# Designing a Minibinder Against a Peptidase M23 Domain-Containing Protein

The target is a peptidase M23 domain-containing protein from Spirochaetota.

Target sequence: MGGEPASTPAALLWPHPGKREALSGRITGALIYGQAGDRVLSVSTGLVVWVGPYRGFSRVVLIESENGYTYVYGGNEETLVAVGDRVRKGTQIGLLGRNAHQGIPQLYFLVYRDGVPVDPSQAPRS

Starting binder sequence: DFTALLAATAAAMEEYFERQMEEMEEREGDDDDDEDREDIYATSFDYFIRYFIELRRERRRRERRR

The two are predicted to dock like this:
């Protein structure tokens, strides 16, 4: 069977392999569905610059990478890294939790370039 | 401590948006506005992230002064 044309130059790592939906509305990002306790992975090499709770997003990890990119991982029940840690692509940074509203395991994955939201599928995995 | 300052700033912004949510709920009553709550949370989060990134950029500019 013929497939759709491949436009992605390389396979993209996502923080979790589950079904993805584009976030619509106030923020640009991806919502990724999994199971509670699933691993959450950094998609990039970088420096952990923020770890903590944020209302509506459970525990959040921010990882600063090169060229002005910042990667945001929300929905963690537990975080496994601390501010100042250096991580590599594929490093586990947290455990997926459940949202407070419905108990659904949802991971929020957002990317910013110089403070401007970008489509996570267009962000580098360096 | 730069990290502690940023954490305090995030908490203050979260409190601000929490009050906006409470004001919205009181004004609109009991109607099922989960989408509006999510919008307030999302707006607060977006502002926090952008503010934090800007502060980090300022710090890095000073550090690259060599």
């Amino acid at each position: 069977m013929g497939g759709e044309p491949a436009s992605t130059p390389a396979a993209l790592l996502w923080p979790h392999p589950g079904k993805r939906e584009a976030l619509s509305g106030r923020i640009t990002g991806a919502l990724i569905y999994g199971q509670a306790g699933d691993r959450v992975l950094s998609v990039s090499t970088g420096l952990v610059v923020w770890v903590g709770p944020y209302r509506g997003f459970s525990r959040v990890v921010l990882i600063e990478s090169e060229n002005g990119y910042t990667y945001v991982y929300g929905g963690n029940e537990e975080t496994l890294v601390a501010v100042g840690d250096r991580v590599r692509k594929g490093t586990q940074i947290g455990l997926l939790g459940r949202n407070a509203h419905q108990g659904i395991p949802q991971l929020y994955f957002l990317v910013y370039r110089d403070g401007v939201p970008v489509d996570p599928s267009q962000a580098p995995r360096s | 401590d730069f990290t502690a300052l940023l954490a305090a700033t995030a908490a203050a912004m979260e409190e601000y948006f929490e009050r906006q949510m409470e004001e919205m709920e009181e004004r609109e009553g009991d109607d099922d506005d989960d989408e509006d709550r999510e919008d307030i949370y999302a707006t607060s989060f977006d502002y926090f992230i952008r503010y934090f990134i800007e502060l980090r950029r300022e710090r890095r500019r000073r550090e690259r002064r060599r």

All structures and binding effects described here are computed, not measured, and any of them could be wrong.

## 1. p.Thr43Asp

Think of p.Thr43Asp as a neutral mutation for predicted binding, so the template, here the starting design, stays as it is. Position 43 lies on the binder's second helix, where Thr43 makes only slight contact with the target's Arg26, a loop residue. Asp43 sits against Arg26 and forms a salt bridge with it. Nearby, the binder's Asp39 also gains a salt bridge to Arg26. Opposite charges suit each other, but one possible reason for the flat result is that a loop arginine exposed to water gives up about as much as it gains.

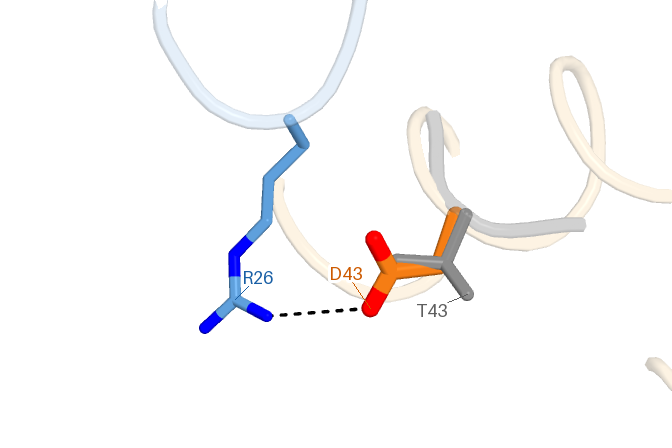
Close-up of p.Thr43Asp with the target's Arg26; the old side chain is gray, the new one orange and the target residue blue. Each close-up shows one of several predicted models, with close polar atoms joined by dashes; the text follows the consensus of the predictions, so the two can differ.

## 2. p.Phe17Ala + p.Tyr41Glu

Note on p.Phe17Ala + p.Tyr41Glu: predicted binding goes up, and both mutations enter the template. On the first helix, Phe17 has no steady contact with the target, while Ala17 rests against the target's Tyr54. On the second helix, Tyr41 lies against Arg55 and Gly56 of a target loop. Glu41 keeps the contact with Arg55, adds a salt bridge to it, and hydrogen-bonds to His101. The binder's Leu6 also gains contact with the target's Leu47, Val49 and Val83. In exchange, Glu18 loses its salt bridge to Arg55 and Asp34 its hydrogen bond to His101. An acid facing Arg55 is a plausible benefit, but the two mutations are not separated, so neither can claim the gain.

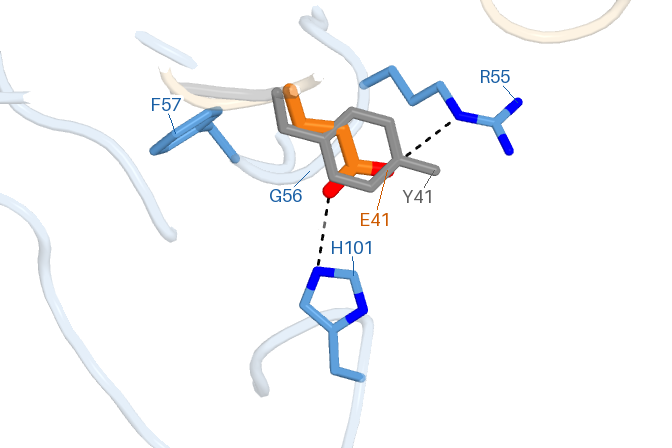
Close-up of p.Tyr41Glu with the target's Arg55, Gly56, Phe57 and His101.

## 3. p.Arg60Glu

Judged against the template, p.Arg60Glu confers no predicted change in binding to the target, and it is not carried forward. Arg60, near the end of the second helix, forms a salt bridge with the target's Glu64, a strand residue. Glu60 puts a negative charge near that same negative residue. Such a reversal might be expected to hurt. The binder's Arg56 also pairs with Glu64, which may be why the swap is tolerated.

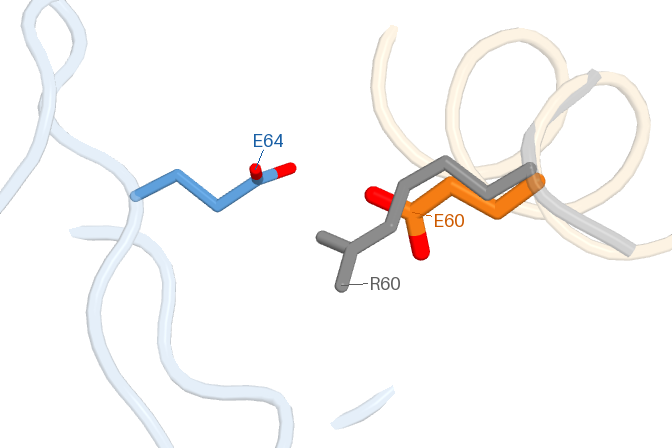
Close-up of p.Arg60Glu with the target's Glu64.

## 4. p.Phe2Met

Think of p.Phe2Met as an upgrade to predicted binding; it joins the template. Phe2, at the start of the first helix, touches the target's Leu47, and Met2 has no steady contact with the target at all. Elsewhere, the binder's Arg37 comes close to the target's Arg55, a pairing of like charges that should not help. The contacts therefore do not explain the gain. They suggest only that an aromatic ring at position 2 is not needed.

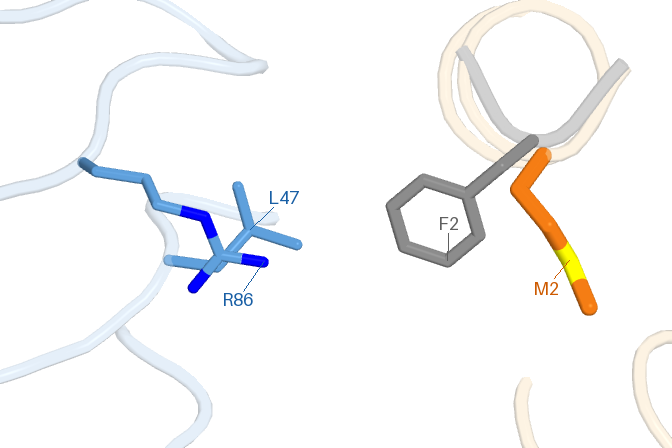
Close-up of p.Phe2Met with the target's Leu47 and Arg86.

## 5. p.Arg50Leu

Note on p.Arg50Leu: predicted binding goes down, and by a large margin, so the template keeps Arg50. This residue is midway along the second helix, against the target's Tyr112 and Pro117. Leu50 still touches Tyr112 and exchanges Pro117 for Gly115. The amount of contact hardly differs, so the likelier loss is arginine's positive charge and polar character, which leucine lacks.

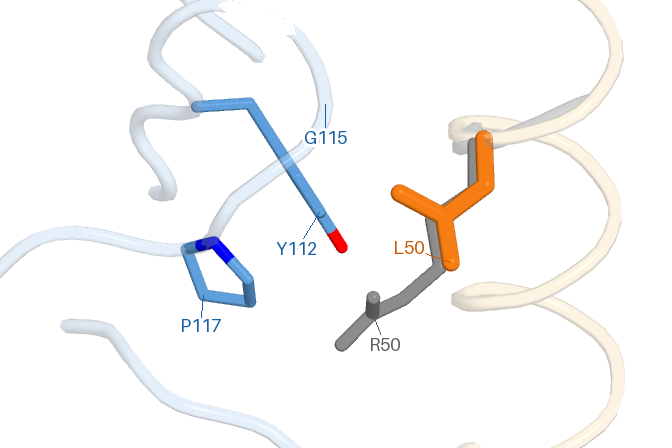
Close-up of p.Arg50Leu with the target's Tyr112, Gly115 and Pro117.

## 6. p.Ala10Leu + p.Thr43Asp

Judged against the template, p.Ala10Leu + p.Thr43Asp confers diminished predicted binding to the target, and neither mutation is kept. Ala10, on the first helix, touches the target's Val83, and its backbone hydrogen-bonds to Trp50. Leu10 has no steady contact, and the binder's Leu6 loses its hold on Leu47. Asp43 again forms a salt bridge with Arg26. Since p.Thr43Asp alone was neutral in the starting design, suspicion falls on Leu10, whose bulk may not fit where alanine does, though the pair was not separated here.

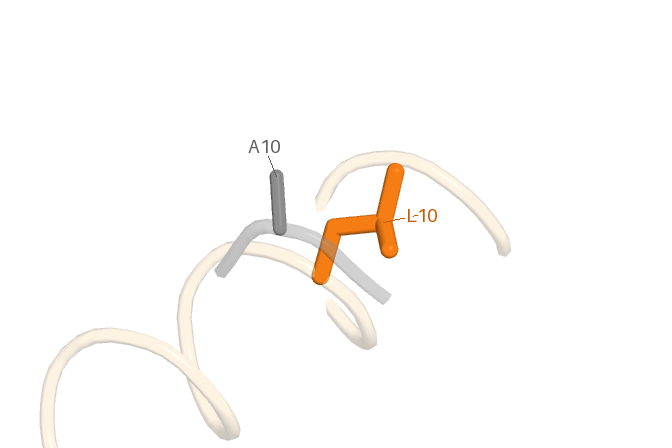
Close-up of p.Ala10Leu, with the old binder laid onto the new pose and no target residue close enough to be drawn.

## 7. p.Leu6Met + p.Arg50Met

Think of p.Leu6Met + p.Arg50Met as a large downgrade to predicted binding; the template is unchanged. Leu6, on the first helix, nestles among the target's Leu47, Val49 and Val83, whereas Met6 touches only Trp50. At position 50, Met50 keeps Tyr112 but loses Pro117. Several first-helix contacts also rearrange around Tyr54 and Arg55. Methionine, like leucine, removes the charge of Arg50, which may account for much of the drop, but the share due to Met6 is unknown.

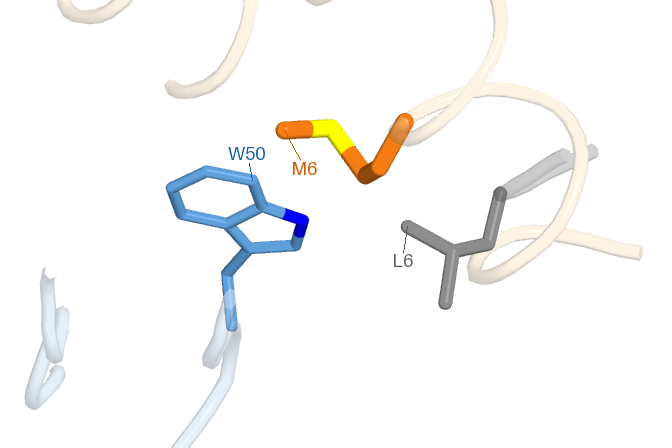
Close-up of p.Leu6Met with the target's Trp50, the old binder laid onto the new pose.

## 8. p.Met24Ile

Note on p.Met24Ile: predicted binding goes down, and Met24 stays in the template. This residue lies towards the end of the first helix, against the target's Arg55. Ile24 touches the same arginine, and no other contact is seen to change. Both side chains are hydrophobic, so the contacts leave the loss unexplained.

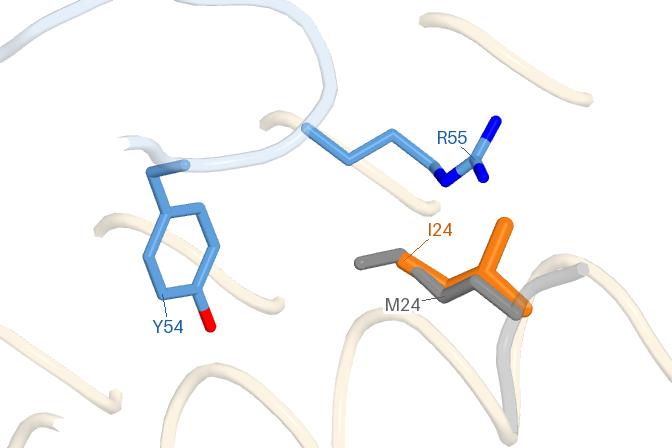
Close-up of p.Met24Ile with the target's Tyr54 and Arg55.

## 9. p.Met21Gln + p.Thr43Asp

Judged against the template, p.Met21Gln + p.Thr43Asp confers improved predicted binding to the target, and both mutations are carried forward. Met21, on the first helix, touches the target's Pro53, Tyr54 and Arg55; Gln21 keeps only Arg55, while the neighbouring Gln20 takes up contact with Tyr54. On the second helix, Asp43 once more gains its salt bridge with Arg26. A polar glutamine may suit the charged surroundings of Arg55 better than methionine does. The gain still belongs to the pair, because p.Met21Gln was not tried alone.

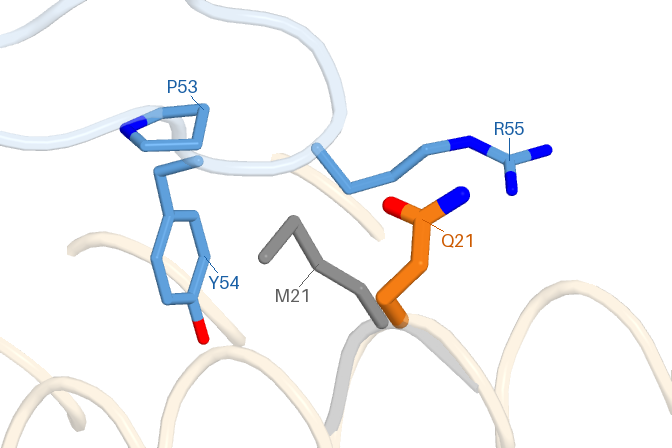
Close-up of p.Met21Gln with the target's Pro53, Tyr54 and Arg55.

## 10. p.Met13Ile + p.Glu63Leu

Think of p.Met13Ile + p.Glu63Leu as a large downgrade to predicted binding; the template stays. Met13, on the first helix, only grazes the target's Trp50, and Ile13 presses against it more fully. Position 63, near the end of the second helix, has no steady contact before or after. Meanwhile, Ala10 loses its backbone hydrogen bond to Trp50, and the binder's Arg57 loses its hydrogen bond to the backbone of Asp114. Those losses fit the result, but which mutation causes them is unclear.

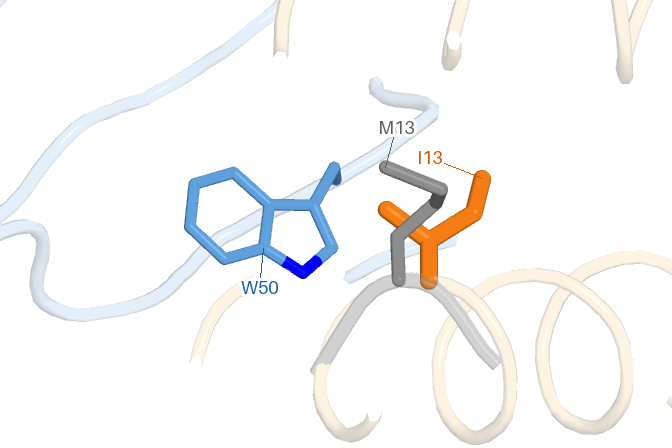
Close-up of p.Met13Ile with the target's Trp50.

## 11. p.Glu14Asn

Note on p.Glu14Asn: predicted binding stays put, and the template keeps Glu14. This first-helix residue makes slight contact with the target's Trp50. Asn14 forms a hydrogen bond with Trp50, but Ala10 gives up its own backbone hydrogen bond to the same residue. One bond seems to replace the other, which would fit a level result.

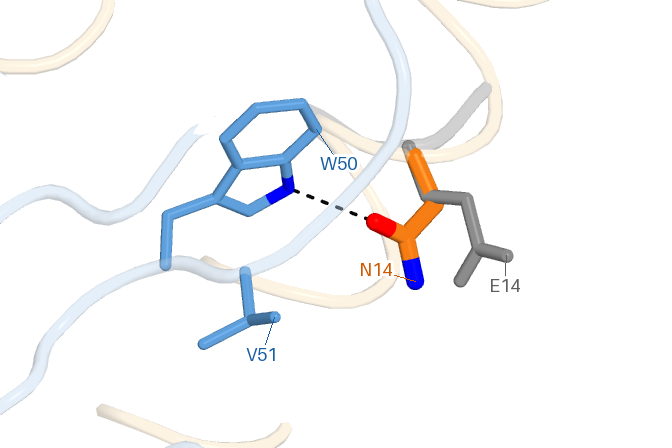
Close-up of p.Glu14Asn with the target's Trp50 and Val51.

## 12. p.Glu14Asn + p.Glu35Arg

Judged against the template, p.Glu14Asn + p.Glu35Arg confers no predicted change in binding to the target, and neither mutation is kept. Asn14 makes the same exchange of hydrogen bonds at Trp50. Position 35, at the start of the second helix, has no steady contact with the target as either glutamate or arginine. Even a full reversal of charge there seems to matter little, probably because nothing on the target is near enough to respond.

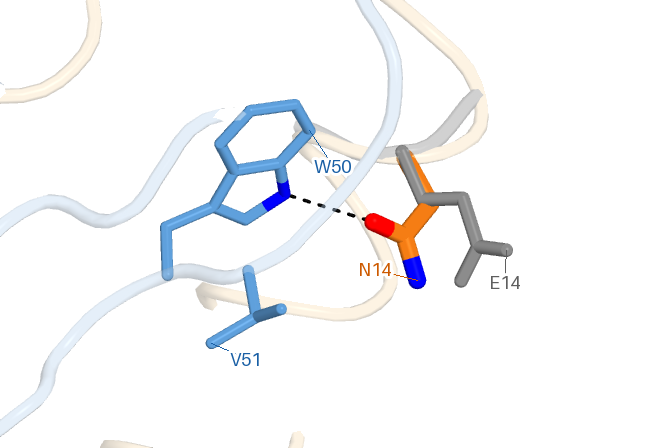
Close-up of p.Glu14Asn, from the pair with p.Glu35Arg, with the target's Trp50 and Val51.

## 13. p.Glu14Asn + p.Asp34Ser

Think of p.Glu14Asn + p.Asp34Ser as a neutral change for predicted binding; the template is unchanged. Asn14 behaves as before. Asp34 hydrogen-bonded to the target's His101 in the starting design, but in the present template it has no steady contact, and neither does Ser34. With no contact to lose, removing the charge would be expected to cost little.

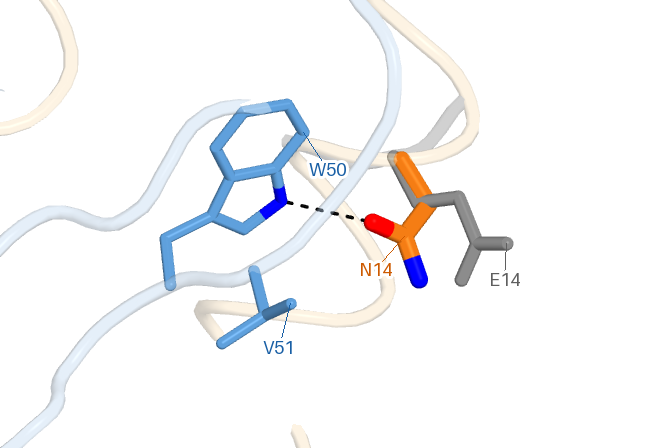
Close-up of p.Glu14Asn, from the pair with p.Asp34Ser, with the target's Trp50 and Val51.

## 14. p.Met13Ile + p.Arg50Leu

Note on p.Met13Ile + p.Arg50Leu: predicted binding goes down, again by a large margin, and the template stays. Met13 grazes Trp50, and Arg50 lies against Tyr112 and Gly115. With both replaced, the model no longer places the binder reliably, so the new contacts cannot be read. Losing the charge of Arg50 is a likely contributor, as p.Arg50Leu alone was also strongly unfavorable.

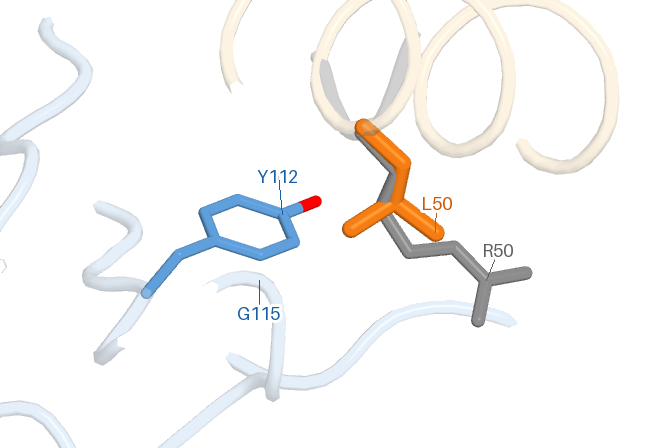
Close-up of p.Arg50Leu, from the pair with p.Met13Ile, with the target's Tyr112 and Gly115.

## 15. p.Phe52Val

Judged against the template, p.Phe52Val confers greatly diminished predicted binding to the target, so Phe52 remains. On the second helix, Phe52 spans the target's Val49, Trp50 and Leu62, all strand residues. Val52 reaches only Leu62. Valine is smaller and has no aromatic ring, so it probably leaves part of this hydrophobic surface uncovered.

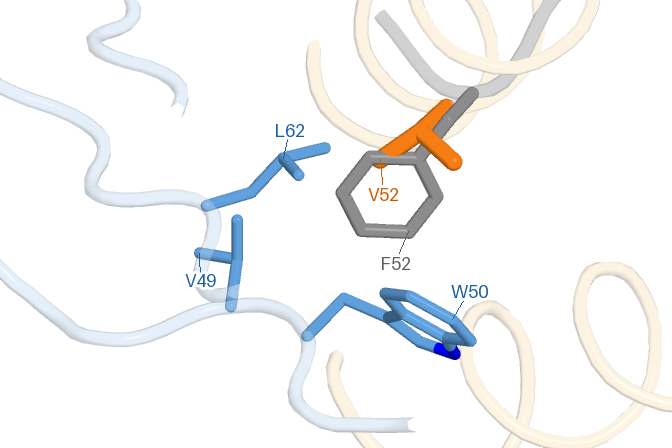
Close-up of p.Phe52Val with the target's Val49, Trp50 and Leu62.

## 16. p.Arg50Leu

Think of p.Arg50Leu, now tried alone in the updated template, as a large downgrade to predicted binding; Arg50 stays. Arg50 and Leu50 touch the same two target residues, Tyr112 and Gly115. Contact alone therefore does not explain the drop. The loss of positive charge remains the simplest inference, though no salt bridge is seen for Arg50.

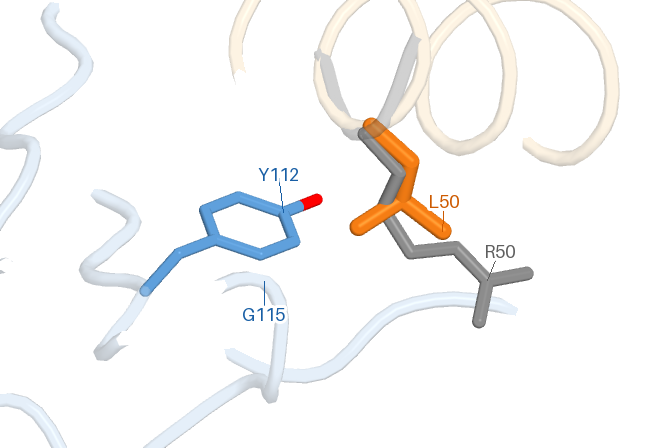
Close-up of p.Arg50Leu with the target's Tyr112 and Gly115.

## The best design

The best design overall is the template set in trial 9. It carries p.Phe2Met, p.Phe17Ala, p.Met21Gln, p.Tyr41Glu and p.Thr43Asp, and its predicted binding is far better than that of the starting design.

Final binder sequence: DMTALLAATAAAMEEYAERQQEEMEEREGDDDDDEDREDIEADSFDYFIRYFIELRRERRRRERRR

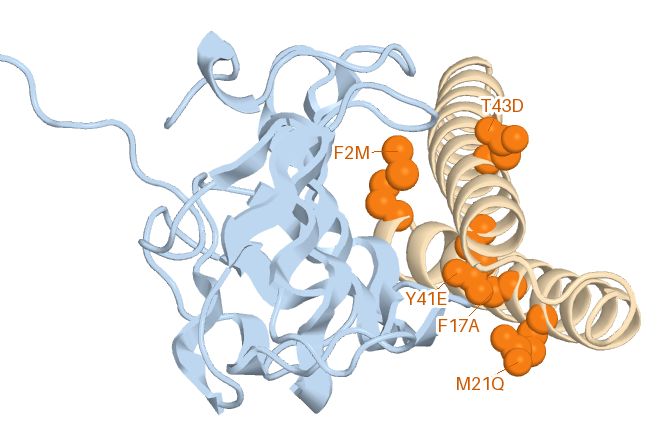
The whole final complex, with the target pale blue, the binder pale orange and the side chains that differ from the start shown as orange spheres.

## What this target wants from a binder

The predictions favor a second helix that carries a hydrophobic face. Phe45, Phe48, Ile49, Phe52 and Ile53 cover target residues such as Trp50, Tyr54, Val72, Leu110 and Tyr112. Of these, only Phe52 was tested, and shrinking it was costly. Within that face, position 50 calls for arginine: leucine did badly alone in two templates, and every pair that removed the arginine did badly too.

Around the rim, acids suit the target's arginines: Asp39 and Asp43 face Arg26, and Glu41 faces Arg55. The support is qualified, since Asp43 was neutral alone and Glu41 was tested only alongside p.Phe17Ala. Arg56 and Arg60 pair with Glu64, yet position 60 tolerates a reversed charge.

The first helix seems to want a close, modest fit: leucine at 6, alanine at 10 and 17, and methionine at 24. The evidence at 6, 10 and 17 comes from paired mutations. Position 14 accepts asparagine, and positions 34 and 35 look permissive.

The predictions advise against replacing Arg50 with a hydrophobic residue, trimming Phe52, or putting isoleucine at 24. They also urge caution with bulk at 10 and isoleucine at 13, whose effects were never isolated.